Target, a MEKHLA domain-containing protein from Pseudomonas: MLGPDLASRLLEIDEAYFRHTGKHLPMAIPGAPIDLQWVHERAPYGLLAHDGSDQPRFIYANEQAQKCFDYPLEDFIGLVSELSSPPTQRASRQYYLDRVRRAGYSFNYQGERFSRSGQTFQIFDGEIWELSPPGSVVRAGQASLFWLTEVEIKTAKHRH

Starting minibinder: SLREIAYARFRERFPEALDRGQARLLSAVREERDGRRYYVWEFEVVNDAGDIYIAKVRVPIPEN

The site centers on the target's strand E150 to T155 and its flanking loops, with W147, the M27 to G31 loop, W38, R42 and P44 nearby. The binder's third strand pairs with the target through backbone hydrogen bonds, and its helices lie alongside. All structures and binding changes here are a computational model's predictions, not observations. Each step makes substitutions in the incumbent, the best binder so far.

## Step 1

Binder R9 grazes target T149 and V151, Q22 rests against target I29, and A55 skims target V151 to I153. Does combining R9F, Q22N and A55W damage the interface?

Prediction: Yes, binding likely suffers, and the starting design stays. No reliable complex emerges. Tryptophan may crowd the paired strands, or the shorter asparagine may lose I29, but neither is tested alone.

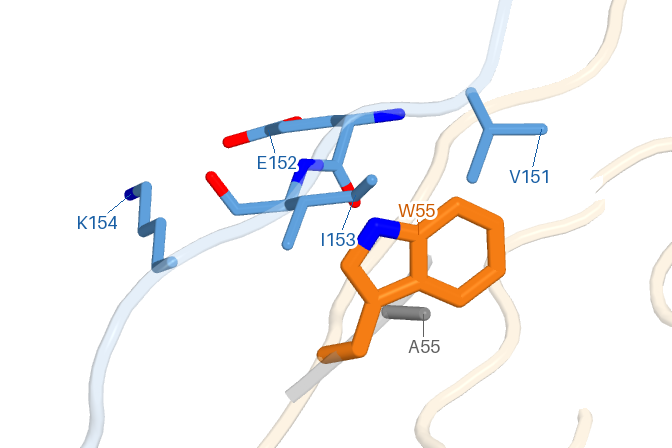
A55W overlaid on the incumbent's pose near target V151 to K154, with the old side chain gray, the new one orange and target residues blue. Each close-up shows one of several predicted models, with close polar atoms joined by dashes; only those that persist from model to model count as bonds in the text.

## Step 2

Binder R9, in the first helix, only brushes target T149 and V151. True or false: R9F alone changes predicted binding very little.

Prediction: False; binding improves, and R9F is adopted. F9 settles against target T149, while binder E12 gains contacts with target P44, W147 and the L148 backbone. The ring may seat the helix better, although binder E16 loses its hydrogen bond to target W38 and binder V45 loosens from target P30.

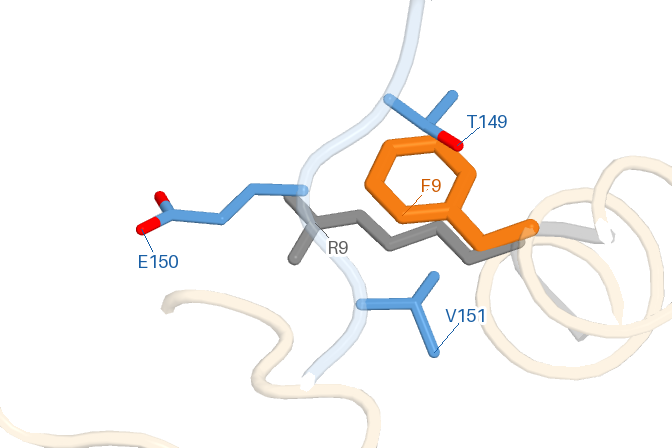
R9F beside target T149, E150 and V151.

## Step 3

Binder K56, in the third strand, shares a backbone hydrogen bond with target E152. Is K56R an improvement or a regression?

Prediction: A regression, so K56 stays. Arginine keeps the backbone bond and adds a salt bridge to E152, so the contacts do not explain the decline.

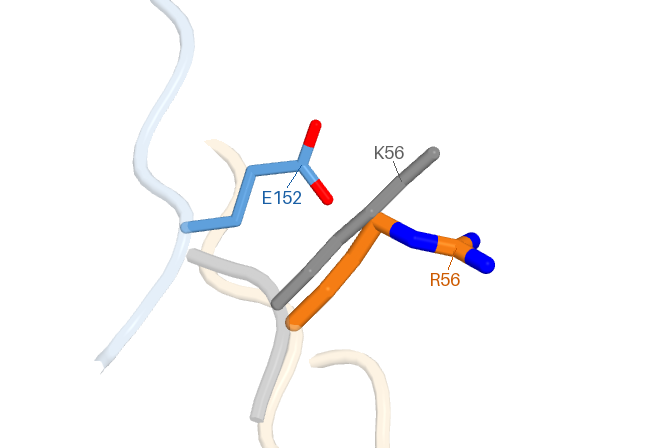
K56R beside target E152.

## Step 4

Binder E12 touches target P44 and W147 to T149. R13 forms a salt bridge with target D125 and hydrogen-bonds to the target's T149 and V151 backbone, while V45 grazes target P30. With E12R, R13G and V45F, does the binder become less sticky?

Prediction: Yes, far less sticky, and the variant is dropped. The model cannot place it with confidence. Reversing one charge and deleting the neighboring side chain plausibly dismantles the helix's polar network, though V45F may contribute.

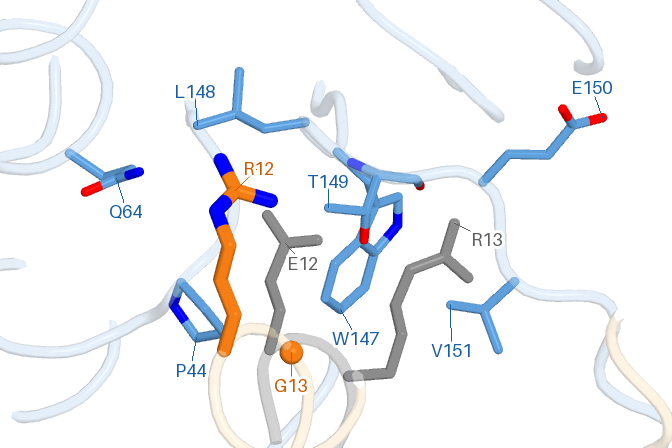
E12R and R13G overlaid on the incumbent's pose near target P44, Q64 and W147 to V151.

## Step 5

Binder F9 contacts target T149, E16 meets target A28 and R42, and Y53 lies against target P30 and T155. Would F9Y, E16D and Y53V be worth keeping?

Prediction: No, binding declines sharply, leaving no dependable pose. Aspartate may fall short of the salt bridge with R42, and valine offers much less surface than tyrosine, but their effects cannot be separated.

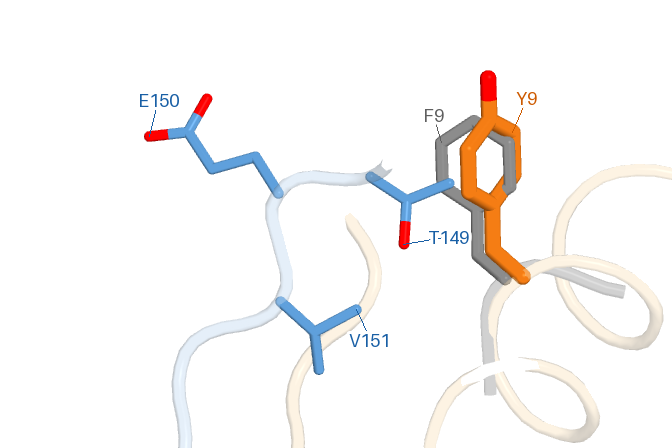
F9Y overlaid on the incumbent's pose beside target T149 to V151.

## Step 6

Binder P15 touches target A28 and P44, R20 touches target I29, and I52 meets target A156 and R159. True or false: P15H, R20K and I52L would cost the binder some predicted binding.

Prediction: True, much is lost, and the set is discarded. The binder's position becomes uncertain. Two substitutions are conservative, which casts suspicion on replacing the rigid proline in the second helix, without proving it responsible.

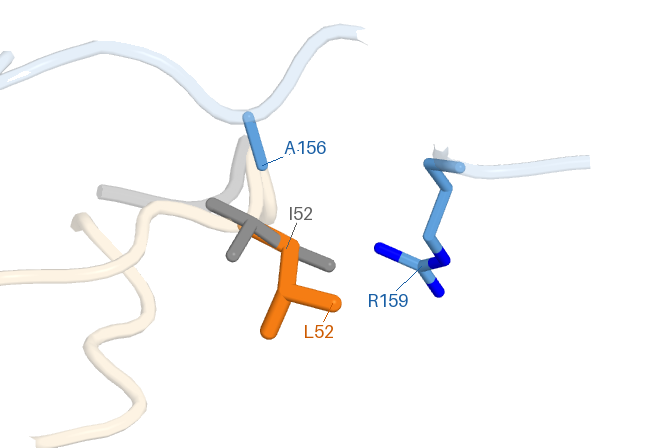
I52L overlaid on the incumbent's pose near target A156 and R159.

## Step 7

Binder E32 and V59 have no lasting target contact, and K56 pairs with the backbone of target E152. Do E32R, K56R and V59T together damage the interface?

Prediction: No, they likely benefit binding, and all three are carried forward. R56 again bridges to E152, now near the like charge of target K154, while R32 and T59 stay clear of the target. Since K56R alone fared worse, the gain seems to need one or both companions, perhaps through overall charge or strand stability.

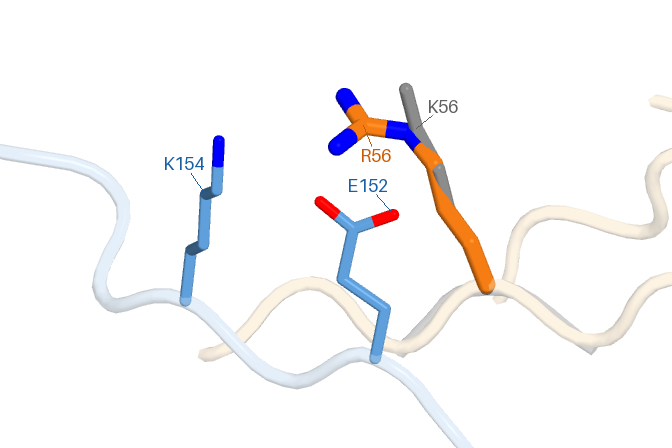
K56R near target E152 and K154.

## Step 8

Binder A55 makes only glancing contact with target V151 to I153. True or false: A55Y changes predicted binding very little.

Prediction: False; binding deteriorates greatly, and A55 stays. No trustworthy pose is found, suggesting that a large ring is hard to accommodate with these neighbors in this arrangement.

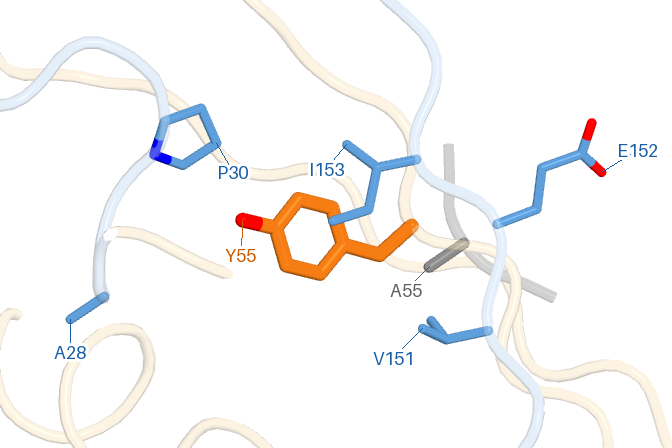
A55Y near target A28, P30 and V151 to I153.

## Step 9

Binder P62, in the terminal loop, has no regular contact with the target. Is P62R an improvement or a regression?

Prediction: Neither; it performs on par, and the incumbent stands. Arginine finds no partner either, probably because it sits too far from the interface.

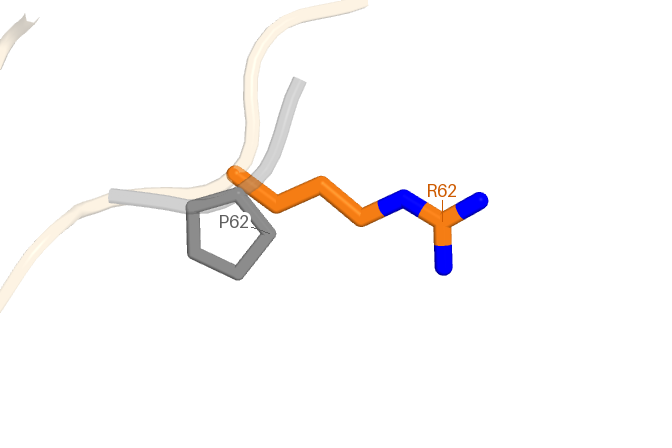
P62R, with no target residue close enough to draw.

## Step 10

Binder E4 lies off the interface, A55 skims target V151 to I153, and V57 contacts target V151. With E4R, A55Y and V57F, does the binder become less sticky?

Prediction: No, it becomes much stickier, and this variant is the new incumbent. Y55 rests against target P30 and I153, F57 against V151, and R4 remains unengaged. The pose shifts: binder R13 reaches target P44 and binder F14 gains target W38 and P44, while binder E12 gives up the contacts won in step 2.

The shift may give the tyrosine room it lacked in step 8, letting it cover nonpolar surface. A55Y apparently needs help from V57F, E4R or both.

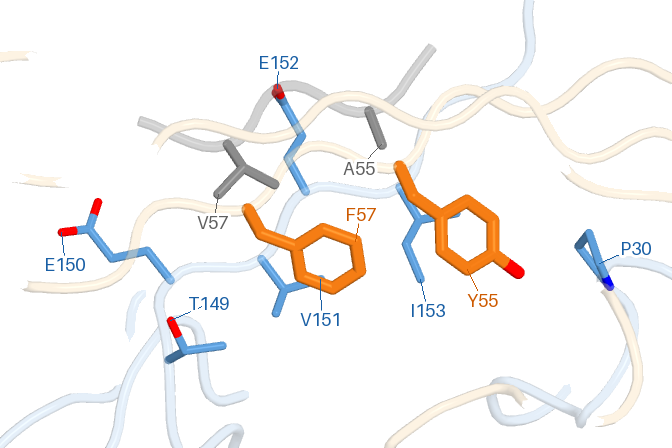
A55Y and V57F near target P30 and T149 to I153.

## Step 11

Binder R33 forms a salt bridge with target E150, V45 touches target P30, and Y53 spans target P30 and T155. Would R33M, V45M and Y53V be worth keeping?

Prediction: No, binding falls steeply, with no convincing complex. Methionine cannot replace the charge pair, and both substitutions around P30 may spoil the fit there.

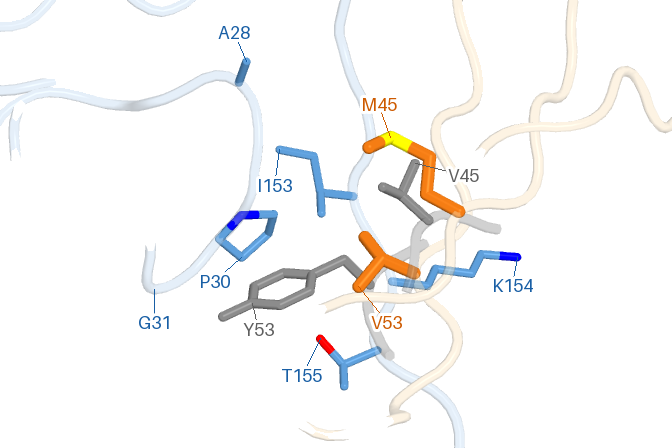
Y53V and V45M near target A28, P30, G31 and I153 to T155.

## Step 12

Binder F9 now only grazes target T149, R13 touches target P44, and I52 meets target A156 through backbone and side chain. True or false: F9Y, R13K and I52F would cost the binder some predicted binding.

Prediction: True, a great deal is lost, so the incumbent remains. Y9 and K13 keep their predecessors' contacts. F52 retains the backbone bond, but its ring lies against target R159 instead of A156. These small changes do not readily explain so large a drop.

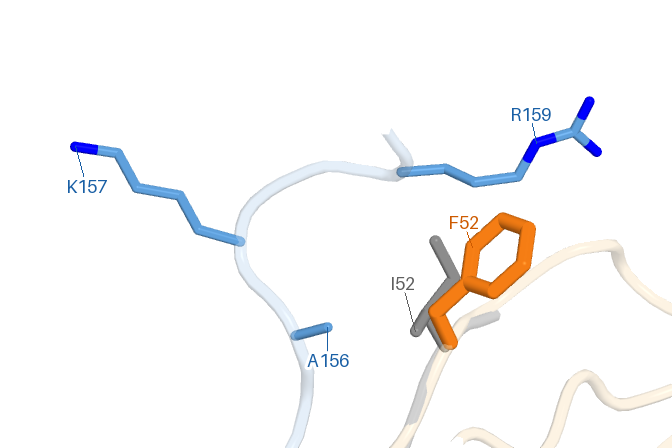
I52F near target A156, K157 and R159.

## Step 13

Binder Y53, in the third strand, lies against target P30 and T155. Does Y53G damage the interface?

Prediction: Yes, binding likely suffers badly, and Y53 is kept. With this substitution alone, the pose becomes unreliable. Glycine removes the ring's contact surface and probably loosens the strand, consistent with both declines involving Y53V.

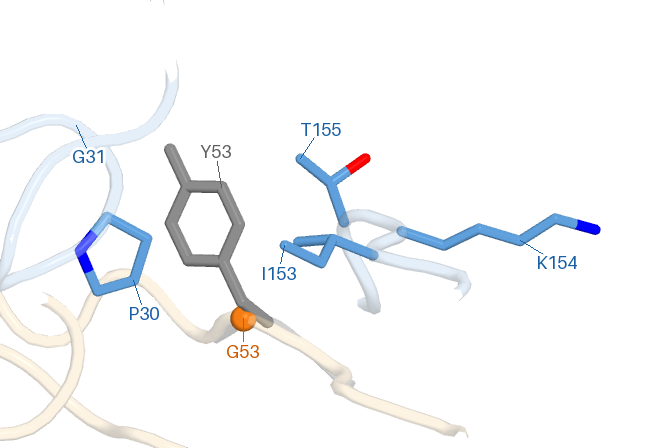
Y53G overlaid on the incumbent's pose near target P30, G31 and I153 to T155.

## Step 14

Binder E16 touches target A28, hydrogen-bonds to W38 and pairs with R42. Binder R20 contacts target I29, while V46 has no steady partner. True or false: E16R, R20L and V46A change predicted binding very little.

Prediction: False; binding deteriorates severely, and none is retained. No clear docking emerges. Arginine at 16 would face the positive R42, a plausible cause, though not an isolated one.

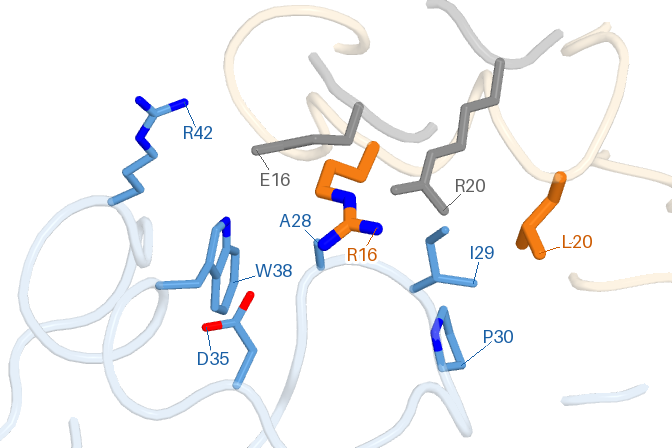
E16R and R20L near target A28 to P30, D35, W38 and R42.

## Step 15

Binder I52 contacts target A156 and hydrogen-bonds to its backbone. Is I52V an improvement or a regression?

Prediction: Neither; it roughly matches the incumbent, which stays. Valine preserves both interactions, suggesting that a compact, beta-branched side chain is enough here.

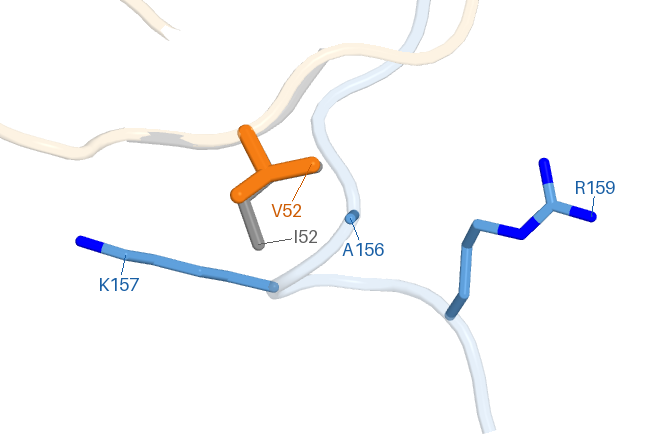
I52V near target A156, K157 and R159.

## Step 16

In the current pose, binder R56 holds target E152 only through a backbone hydrogen bond. With R56A, does the binder become less sticky?

Prediction: Yes, less sticky, so R56 stays. The backbone bond survives, leaving the loss unexplained by direct contacts. A long, positive side chain may help through general attraction to the acidic target strand.

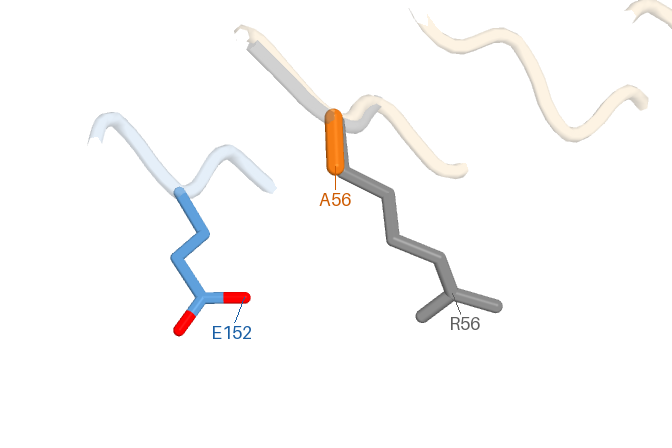
R56A beside target E152.

## Step 17

Binder F14 nestles among target W38, P44 and W147, R33 pairs with target E150, and T59 brushes target T149. Would F14T, R33K and T59V be worth keeping?

Prediction: No, binding declines heavily, and the pose is no longer credible. Small, polar threonine probably cannot fill the aromatic patch, although the other two substitutions may share the blame.

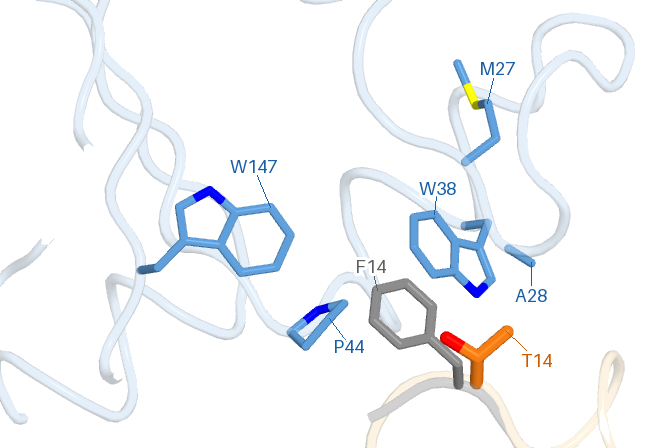
F14T overlaid on the incumbent's pose near target M27, A28, W38, P44 and W147.

## Step 18

Binder A49 sits in a loop without sustained target contact. True or false: A49Q would cost the binder some predicted binding.

Prediction: False; binding is retained at about the same level, and the incumbent is unchanged. Glutamine also stays off the target, probably in solvent.

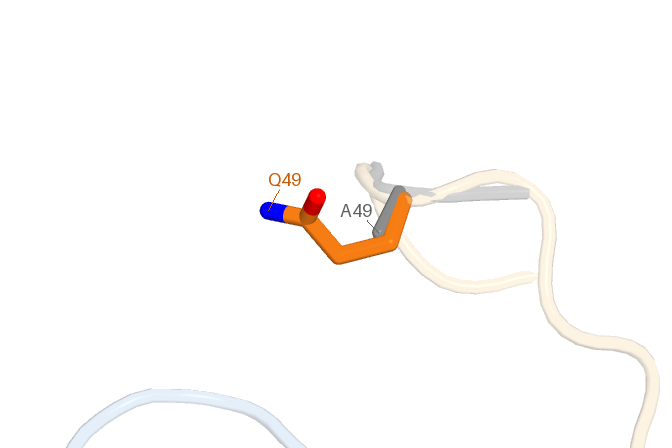
A49Q, with no target residue near enough to draw.

## Step 19

Binder F14 contacts target W38, P44 and W147, Y53 contacts target P30 and T155, and F57 contacts target V151. Do F14D, Y53L and F57M damage the interface?

Prediction: Yes, binding likely suffers greatly, and the set is rejected. The model settles on no firm arrangement. Three aromatic rings disappear at once and a charge enters a nonpolar patch, so several causes are plausible.

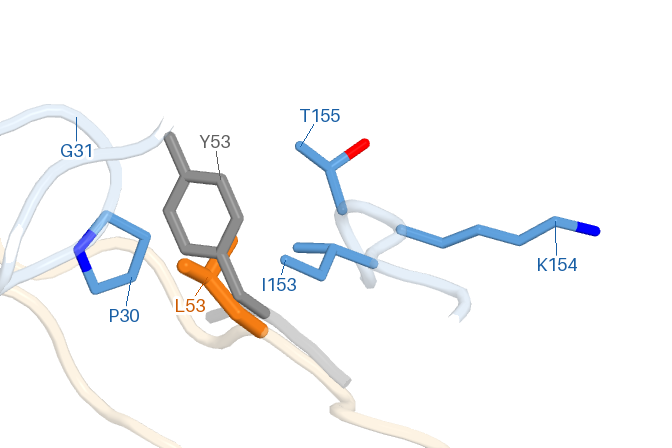
Y53L overlaid on the incumbent's pose near target P30, G31 and I153 to T155.

## The resulting design

The best design comes from step 10 and carries E4R, R9F, E32R, A55Y, K56R, V57F and V59T. Its interface is modelled with confidence, and its predicted binding is far better than the starting design's.

Final sequence: SLRRIAYAFFRERFPEALDRGQARLLSAVRERRDGRRYYVWEFEVVNDAGDIYIYRFRTPIPEN

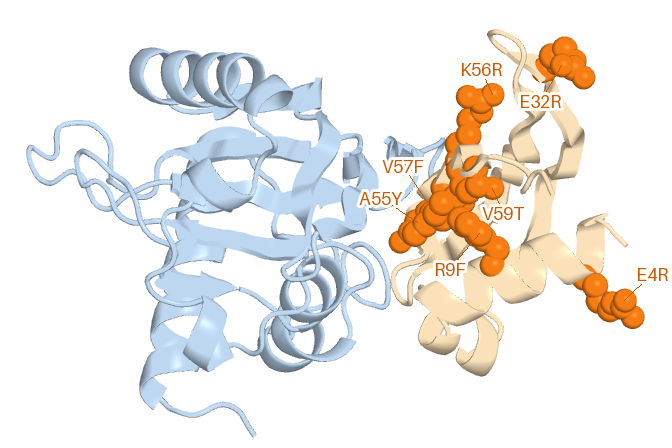
The final complex, with the target pale blue, the binder pale orange and side chains that differ from the start as orange spheres.

## What this target wants

The predictions favor a binder strand, residues 52 to 58, paired with the target backbone from E150 to A156 and lined with aromatics: Y53 against target P30 and T155, Y55 against P30 and I153, and F57 against V151. Y53 has the most direct support, while Y55 helps only in combination. Isoleucine or valine suits position 52, and arginine beats alanine at 56, though not lysine when swapped in alone.

Beside the strand, the favored design places F14 among target W38, P44 and W147, an acidic E16 by target R42, and basic R33 and R58 by target E150. These preferences rest on contacts or grouped substitutions. F9 helps in the earlier pose, and loop positions 49 and 62 tolerate the changes tried.

The predictions argue against shrinking the aromatics at 14 and 53, placing a positive charge opposite target R42, or enlarging position 55 on its own.